The target is a putative transcriptional regulator from Paenibacillus.

Target sequence: MLIRSNLKKLIEPKGLSVRKVARDINYRLGSVQDMYNDQMERYPRELLTKLCVYLECNIGDLLVLDEEKTTEE

Starting antibody Fv, numbered sequentially along each chain: VH: QVQLVQSGAEVKKPGASVKVSCETSGYRFDVHKISWVRQAPGHGLEWMGWIFALWDQRNYAQKLQGRVTMTTDTSTSTAYMELRSLRSDDTAVYYCARIRNTFQRMDYWGQGTLVTVSS VL: DIQMTQSPSSVSASVGDRVTITCRASQGIDNELAWFQHKPGKAPKLLIYAASRLESGVPSRFSGSGSGTDFTLTISSLQPEDFATYYCQQTYSSPWTFGQGTRLEIK

Predicted structure:
């Protein structure tokens, strides 16, 4: 059971690139890329806030507790 | 229903200033940017800049830097655009528009405000 | 600044015709391109965003395509209410620039 980033599912179908999102929210590209790839171990409050405001979503849309998506068990 | 209502037409002399208001309703004002766009007679649309109330951020077209100030009053859900040191080529219809955050799209526009600058 | 160049500058067409308007960016803008319709005395109206996405409430006869530098707005079957000037706009880099406009006259 892990918290997973849902950023890819929120932006990829819309044709939003990671670079576009990072520029629009004024945040480091590498961090947004790590969120996109679900490779971030610690979530900065500022990044989460900016993404939720940008995507007009709740935190539960962006971060999901997903027991069925546990990798490498 | 999202609505943007702008202040009325203005006539100004060169060197003066003008302040156009854009009162919004039907959405949460502070979490979307407001863009300002103008159109001079016989010309196309020209982007002037945007303001984002939530983060107190502004982005002005470089051509207008030093002459334009964009402000907001969140308590009245109103955006303002002030253009100083007016010239005759500032005669235009001035529009405000809401920017949807994703894709930075201007989905709702005010009705326009004619500003005439003449001697 | 990214310059947006539209072609043609004006076009005259009949009801039912297919009309194509092009927009060229002076550098790559990915898909960060919108199309607007502007009628005299009215505010501009958003038609297409992200190069190809139809804005809600816009008739399906409008479509957009392209990426990078070359973009197209197509009206598949022209209606009398489509008389207007059409603008493309990029939001890739500040300042956000518009094309010079294409005036569509309906005969």
């Amino acid at each position: 059971m892990l918290i997973r980033s849902n950023l890819k599912k929120l932006i990829e179908p819309k044709g939003l690139s990671v670079r576009k999102v990072a520029r629009d929210i004024n945040y480091r590209l590498g961090s947004v890329q790590d969120m996109y790839n679900d490779q971030m171990e610690r979530y900065p409050r500022e990044l989460l806030t900016k993404l939720c405001v940008y995507l007009e979503c709740n935190i539960g849309d962006l971060l999901v507790l997903d027991e069925e998506k546990t990798t490498e068990e | 229903q999202v609505q943007l209502v702008q202040s009325g037409a203005e006539v100004k002399k060169p060197g003066a200033s003008v302040k156009v208001s854009c009162e919004t309703s039907g959405y949460r004002f502070d979490v979307h940017k407001i863009s300002w766009v103008r159109q001079a007679p016989g010309h196309g649309l020209e982007w002037m800049g945007w303001i984002f109330a939530l983060w107190d951020q502004r982005n002005y077209a470089q051509k207008l830097q030093g002459r334009v100030t964009m402000t907001t009053d969140t308590s009245t859900s109103t955006a303002y655009m002030e253009l100083r040191s007016l010239r005759s080529d500032d005669t235009a219809v001035y529009y405000c528009a809401r920017i949807r955050n994703t894709f930075q799209r201007m989905d709702y526009w005010g009705q326009g405000t004619l500003v005439t600058v003449s001697s | 600044d990214i310059q947006m160049t539209q072609s043609p500058s004006s076009v005259s067409a009949s009801v039912g015709d297919r009309v194509t308007i092009t927009c060229r960016a002076s550098q790559g803008i990915d898909n960060e391109l919108a199309w607007f319709q502007h009628k005299p005395g009215k505010a501009p109206k958003l038609l297409i965003y992200a190069a190809s996405r139809l804005e809600s409430g816009v008739p399906s006869r409008f479509s957009g395509s392209g990426s990078g530098t070359d973009f197209t707005l197509t009206i598949s079957s022209l209606q009398p209410e489509d008389f207007a000037t059409y603008y493309c706009q990029q939001t890739y880099s500040s300042p956000w620039t518009f094309g010079q406009g294409t005036r569509l006259e309906i005969k």

All structures and outcomes here are computed predictions, not experimental measurements.

## Variant 1: VH Q57E+T102M

The substitution pair VH Q57E+T102M is predicted to outperform the starting design. In CDR-H3, Thr102 rests against target Leu16 and Tyr54. The longer, flexible methionine keeps these contacts and also reaches target Lys14 and Leu55, plausibly filling a largely nonpolar patch more fully. In CDR-H2, Glu57 only grazes target Asn26 and Lys50, where glutamine has no lasting contact. Neither substitution can take the credit alone, and both are carried forward.

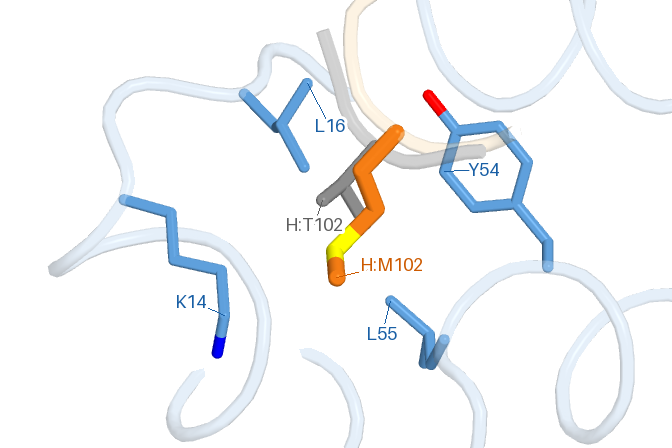
VH T102M, with the old side chain in gray, the new one in orange, and target Lys14, Leu16, Tyr54 and Leu55 in blue. These views use one predicted model apiece and draw its polar contacts as dashes; some don't hold up in repeat predictions, and the text doesn't count them.

## Variant 2: VH W55F

Given VH W55F, the binder will likely bind the target better. This CDR-H2 tryptophan lies against target Thr49 and Lys50, and phenylalanine adds target Val53. VH Glu57 now forms a salt bridge with target Lys50, and VH Lys33 hydrogen-bonds to the backbone of target Asp24. The smaller ring may let the loop settle closer to the target helix. Phe55 is kept.

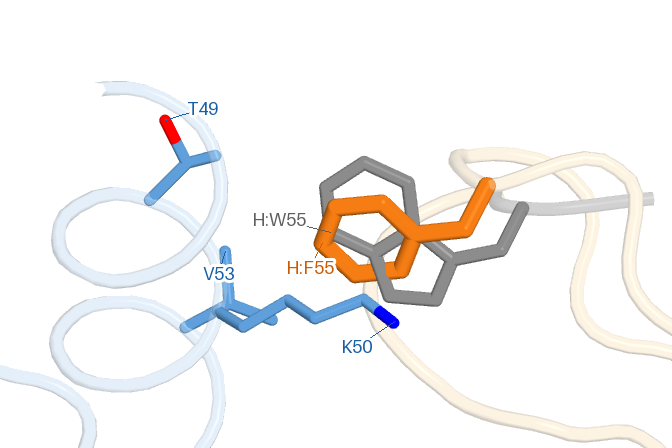
VH W55F beside target Thr49, Lys50 and Val53.

## Variant 3: VH E57K+F103Y

VH E57K+F103Y likely makes a far poorer binder than the best design so far. Reversing the charge at VH 57 removes the salt bridge to target Lys50 and a hydrogen bond to target Asn26, and lysine may be repelled by Lys50. VH Tyr103 stays against target Leu16 and adds a hydrogen bond to the backbone of target Lys14, so a new bond is no guarantee of improvement.

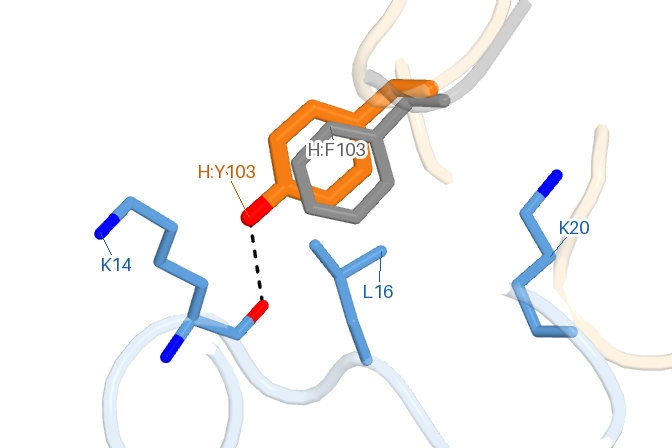
VH F103Y beside target Lys14, Leu16 and Lys20.

## Variant 4: VL Y92F

For VL Y92F, the prediction is essentially no change in binding. In CDR-L3, Tyr92 hydrogen-bonds to target Arg23 through its backbone, whereas phenylalanine leans against that arginine. The hydroxyl appears to contribute little. The design retains tyrosine.

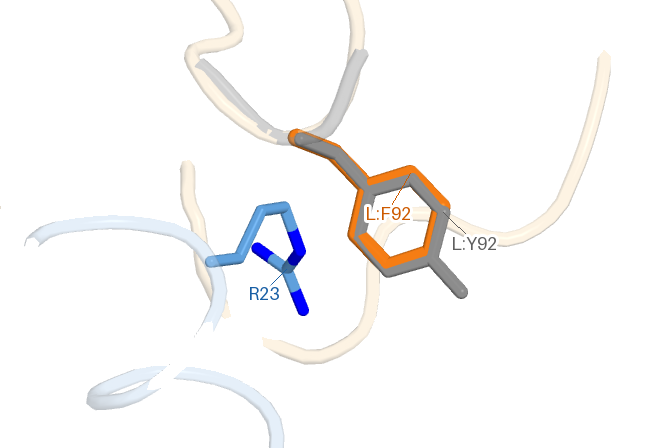
VL Y92F beside target Arg23.

## Variant 5: VH F103L

Introducing VH F103L is expected to lower binding. Both side chains touch target Leu16 from CDR-H3, so the contacts do not explain the loss. Staying hydrophobic is evidently not enough here, and phenylalanine remains.

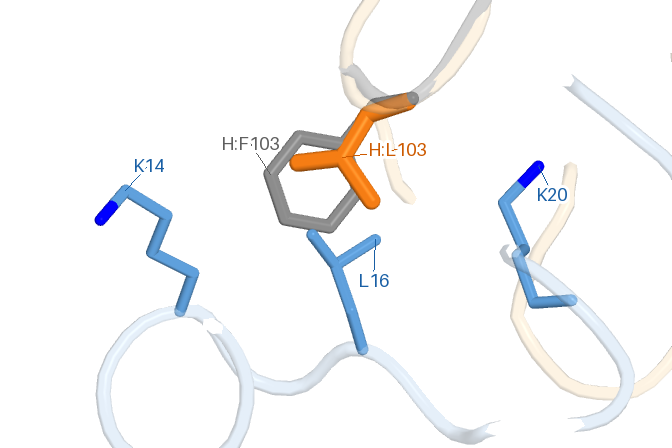
VH F103L near target Lys14, Leu16 and Lys20.

## Variant 6: VH F55T+N101D+Q104K and VL R53M

The set VH F55T+N101D+Q104K with VL R53M is predicted to fall far short of the best design so far. VH Thr55 only brushes target Lys50, giving up the ring's packing. VH Asn101 hydrogen-bonds to the backbone of target Val53 and touches target Tyr54; aspartate does neither and puts a negative charge near target Glu56.

VH Lys104 turns glutamine's contact with target Asp24 into a salt bridge, but approaches the positive target Lys20 and Arg23. VL Met53 loses arginine's hydrogen bond to the backbone of target Lys14. Lost packing and charge repulsion may both contribute.

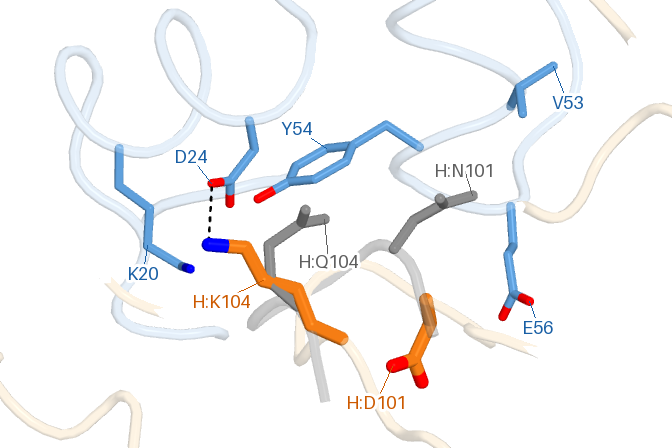
VH N101D+Q104K among target Lys20, Asp24, Val53, Tyr54 and Glu56.

## Variant 7: VH R58I

With VH R58I, the binder will likely bind much as before. Neither side chain at this CDR-H2 position holds a contact with the target, which may explain the tolerance. The bond from VH Lys33 to the backbone of target Asp24 disappears without evident cost. Arginine stays.

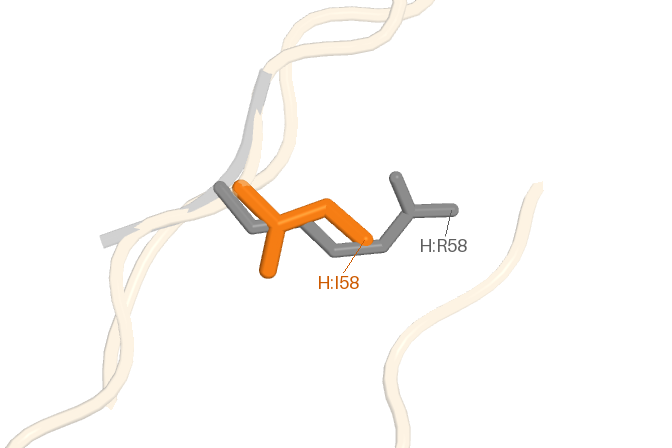
VH R58I, with no target residue near enough to be drawn.

## Variant 8: VH F55L+E57A+N101R and VL Y92M

VH F55L+E57A+N101R with VL Y92M likely gives a much poorer binder than the best design so far. VH Leu55 keeps target Lys50 but loses Thr49 and Val53, and VH Ala57 abandons target Asn26 and Lys50. VH Arg101 preserves asparagine's contacts and adds a salt bridge to target Glu56, while VL Met92 trades a backbone hydrogen bond to target Arg23 for packing. One reading is that the CDR-H2 losses outweigh the new charge pair.

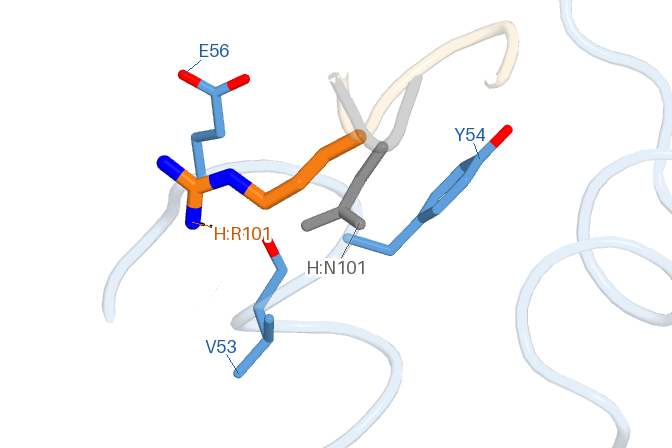
VH N101R beside target Val53, Tyr54 and Glu56.

## Variant 9: VH F55W+R100G+M102T+Q104R

For VH F55W+R100G+M102T+Q104R, the prediction is a much worse binder. Restored to their starting identities, VH Trp55 has no stable contact and VH Thr102 no longer reaches target Lys14 or Leu55. VH Gly100 loses arginine's salt bridge to target Glu56. VH Arg104 pairs with target Asp24 but sits near the like-charged target Arg23. VH Glu57 also loses its bonds to target Asn26 and Lys50, consistent with VH Phe55 helping to position it.

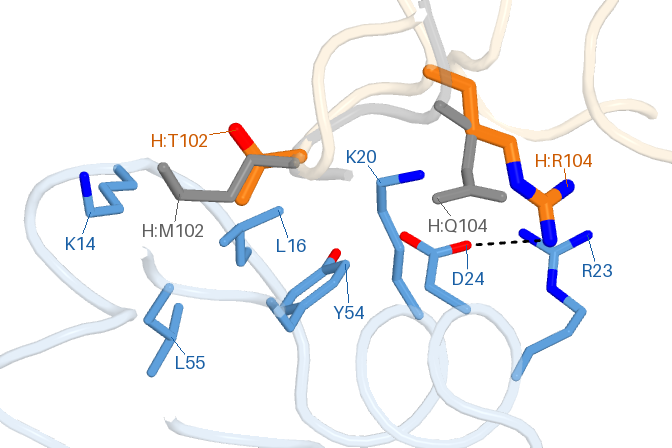
VH M102T+Q104R among target Lys14, Leu16, Arg23, Asp24, Tyr54 and Leu55.

## Variant 10: VH N101A+M102Y and VL E32R+R53P

Introducing VH N101A+M102Y with VL E32R+R53P is expected to lower binding sharply. The complex cannot be modelled reliably, so only the old contacts offer clues. In CDR-L1, Glu32 forms salt bridges with target Lys20 and Arg23, which would probably repel arginine. The other substitutions replace VH residues that pack around target Tyr54 and the VL arginine bonded to the backbone of target Lys14.

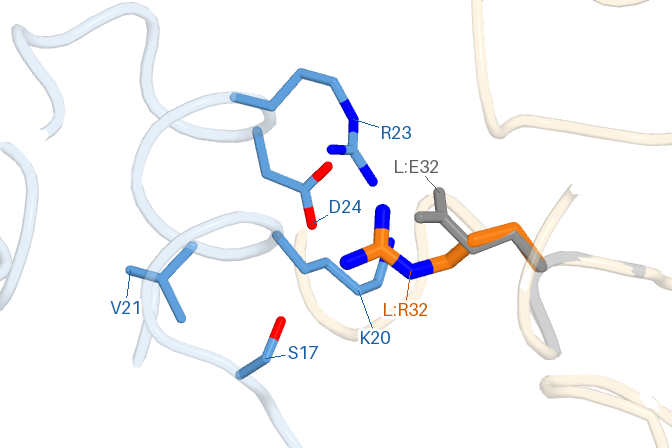
VL E32R, laid onto the earlier design's pose, near target Lys20, Arg23 and Asp24.

## Variant 11: VL E32D

The substitution VL E32D is predicted to roughly match the best design so far. The shorter aspartate keeps the salt bridges to target Lys20 and Arg23. VL Asp30 also pairs with that arginine, and VH Phe103 touches that lysine, without clear benefit. Charge seems to matter more than length at VL 32. Glutamate is retained.

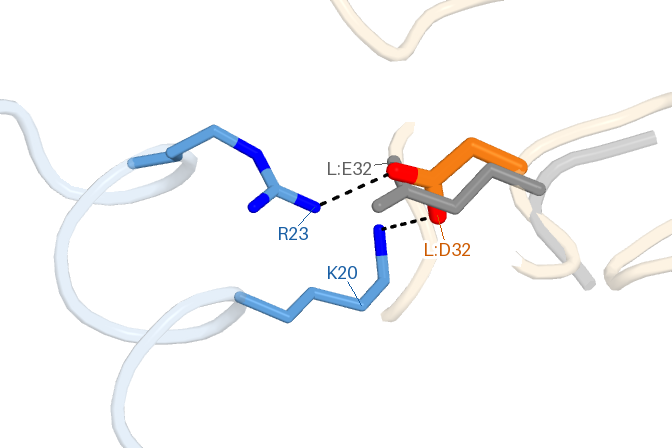
VL E32D beside target Lys20 and Arg23.

## Variant 12: VH L54I+N101D+F103L and VL R53K

Given VH L54I+N101D+F103L and VL R53K, the binder will likely bind far worse. VH Ile54 only skims target Val53, against which leucine packs. VH Asp101 again loses target Val53 and Tyr54, VH Leu103 leaves target Leu16, and VL Lys53 drops the bond to the backbone of target Lys14. VH F103L is unfavorable alone, and the wider loosening may deepen the loss.

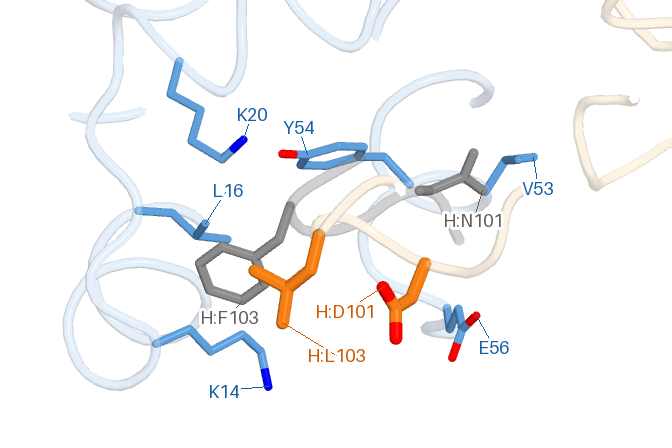
VH N101D+F103L among target Lys14, Leu16, Lys20, Val53, Tyr54 and Glu56.

## Variant 13: VH E57I+R100S

VH E57I+R100S likely yields a poorer binder than the best design so far. Neither new side chain engages the target. VH Glu57's bonds to target Asn26 and Lys50 are gone, as is VH Arg100's salt bridge to target Glu56. Lost charge pairing is a reasonable explanation, though this variant cannot separate the positions.

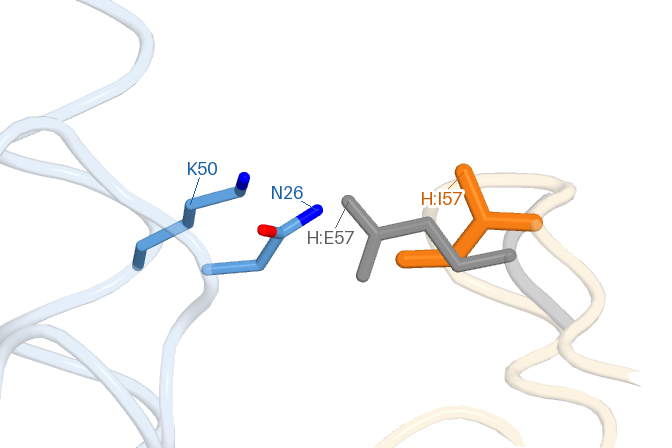
VH E57I near target Asn26 and Lys50.

## Variant 14: VH F103H and VL E32Y

For VH F103H with VL E32Y, the prediction is a worse binder. VH His103 keeps target Leu16 and adds hydrogen bonds to target Lys20 and the Lys14 backbone. VL Tyr32 lies against target Lys20 and Arg23 and hydrogen-bonds to target Asp24, but cannot form glutamate's salt bridges. Elsewhere, VH Glu57 loses its bonds to target Asn26 and Lys50. The added hydrogen bonds may be poor compensation for lost charge pairs.

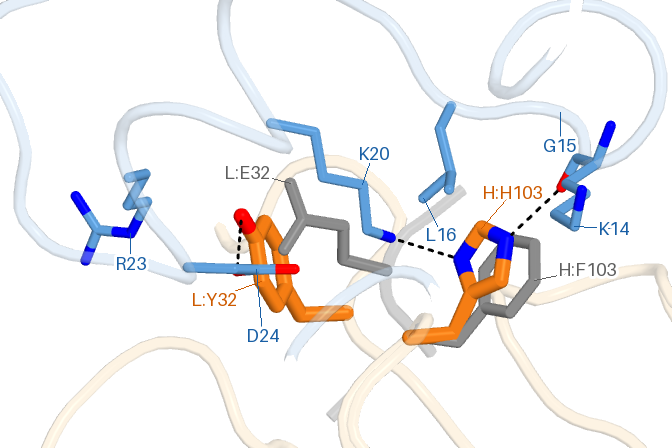
VH F103H and VL E32Y among target Lys14, Leu16, Lys20, Arg23 and Asp24.

## Variant 15: VH R100A+F103T and VL D30E+Y92F

Introducing VH R100A+F103T with VL D30E+Y92F is expected to raise binding. In CDR-L1, Asp30 has no lasting contact, whereas the longer Glu30 forms a salt bridge with target Arg23. VL Phe92 packs against the same arginine while keeping its backbone hydrogen bond.

VH Ala100 gives up the salt bridge to target Glu56, and VH Thr103 leaves target Leu16. However, VH Asn101 now hydrogen-bonds to target Glu56, and VH Val31 replaces VH Leu54 against target Val53, while VL Arg53 releases target Lys14. Smaller side chains may let CDR-H3 reseat itself, but no single substitution can be credited. All are carried forward.

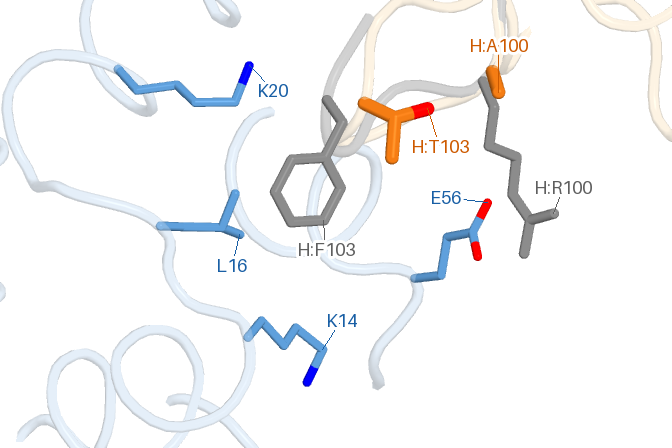
VH R100A+F103T near target Lys14, Leu16, Lys20 and Glu56.

## Variant 16: VH V31W+F55Y+E57N+M102W

The set VH V31W+F55Y+E57N+M102W is predicted to underperform the best design so far by a wide margin. VH Trp31 still touches target Val53, but VH Tyr55 loses target Thr49, and neutral VH Asn57 loses the salt bridge to target Lys50. VH Trp102 keeps most of methionine's packing, though not its links to target Lys20 and Glu56. Weaker CDR-H2 contacts and added bulk are both plausible causes.

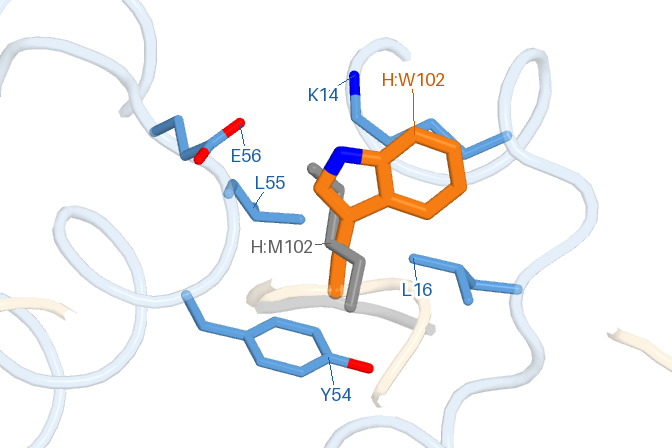
VH M102W among target Lys14, Leu16, Tyr54, Leu55 and Glu56.

## Variant 17: VH V31I+L54F+F55M and VL R53N

With VH V31I+L54F+F55M and VL R53N, the binder will likely bind much worse. VH Phe54 presses against target Thr49 and Val53, which leucine only grazes, while VH Met55 loses target Thr49. VH Ile31 keeps target Val53, and VL 53 is disengaged either way. VH Asn101 and Met102 stop packing against target Glu56. A ring at VH 54 seems not to replace one at VH 55.

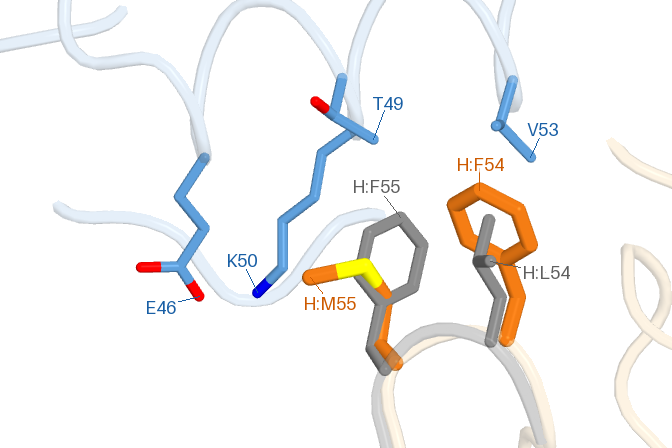
VH L54F+F55M beside target Glu46, Thr49, Lys50 and Val53.

## Variant 18: VH L54T+F55Y+E57L+N101L

VH L54T+F55Y+E57L+N101L likely makes a far poorer binder than the best design so far. No dependable bound structure emerges, so the new contacts are unknown. Leucine side chains cannot reproduce VH Glu57's salt bridge to target Lys50 or VH Asn101's hydrogen bonds to target Val53 and Glu56, which may contribute.

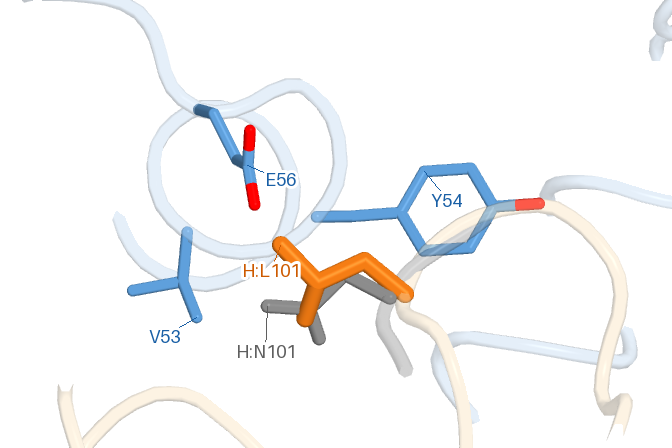
VH N101L near target Val53, Tyr54 and Glu56.

## The final design

The best design overall is variant 15, predicted to bind far better than the start. It carries VH W55F+Q57E+R100A+T102M+F103T and VL D30E+Y92F, and its interface is modelled with confidence.

Final sequence: VH: QVQLVQSGAEVKKPGASVKVSCETSGYRFDVHKISWVRQAPGHGLEWMGWIFALFDERNYAQKLQGRVTMTTDTSTSTAYMELRSLRSDDTAVYYCARIANMTQRMDYWGQGTLVTVSS VL: DIQMTQSPSSVSASVGDRVTITCRASQGIENELAWFQHKPGKAPKLLIYAASRLESGVPSRFSGSGSGTDFTLTISSLQPEDFATYYCQQTFSSPWTFGQGTRLEIK

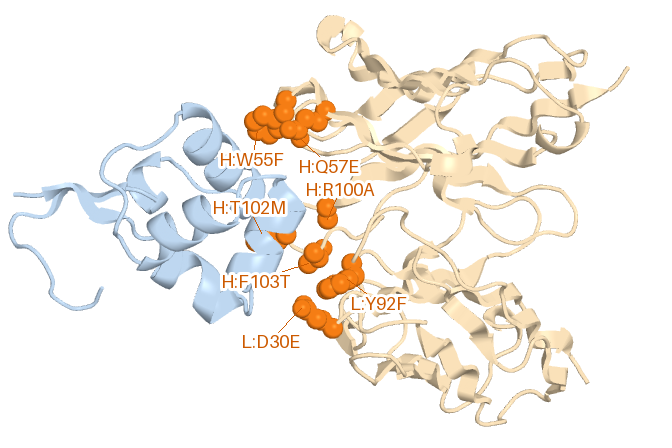
The final complex, with the target in pale blue, the binder in pale orange and side chains that differ from the start as orange spheres.

## What this target wants

In CDR-H3, the predictions favor a flexible hydrophobic side chain, Met102, across target Lys14, Leu16, Tyr54 and Leu55, beside a neutral amide, Asn101, that bonds to target Glu56 and the Val53 backbone. In CDR-H2, they favor Phe55 against target Thr49 and Lys50, with acidic Glu57 pairing with that lysine. Of these preferences, only phenylalanine over tryptophan at VH 55 is shown in isolation.

On VL, they favor acids facing target Lys20 and Arg23: glutamate or aspartate at VL 32, with VL Glu30 and an aromatic VL 92 alongside. VH Arg100 and Phe103 can be given up in a suitable combination, although leucine alone at VH 103 is unfavorable.

The combined substitutions suggest avoiding positive charge at VH 57, VH 104 or VL 32, aspartate at VH 101, and replacement of VH Phe55 or Met102. Across these predictions, preserving that packing and the charge pairs with target Lys20, Arg23 and Lys50 appears to matter more than adding contacts elsewhere.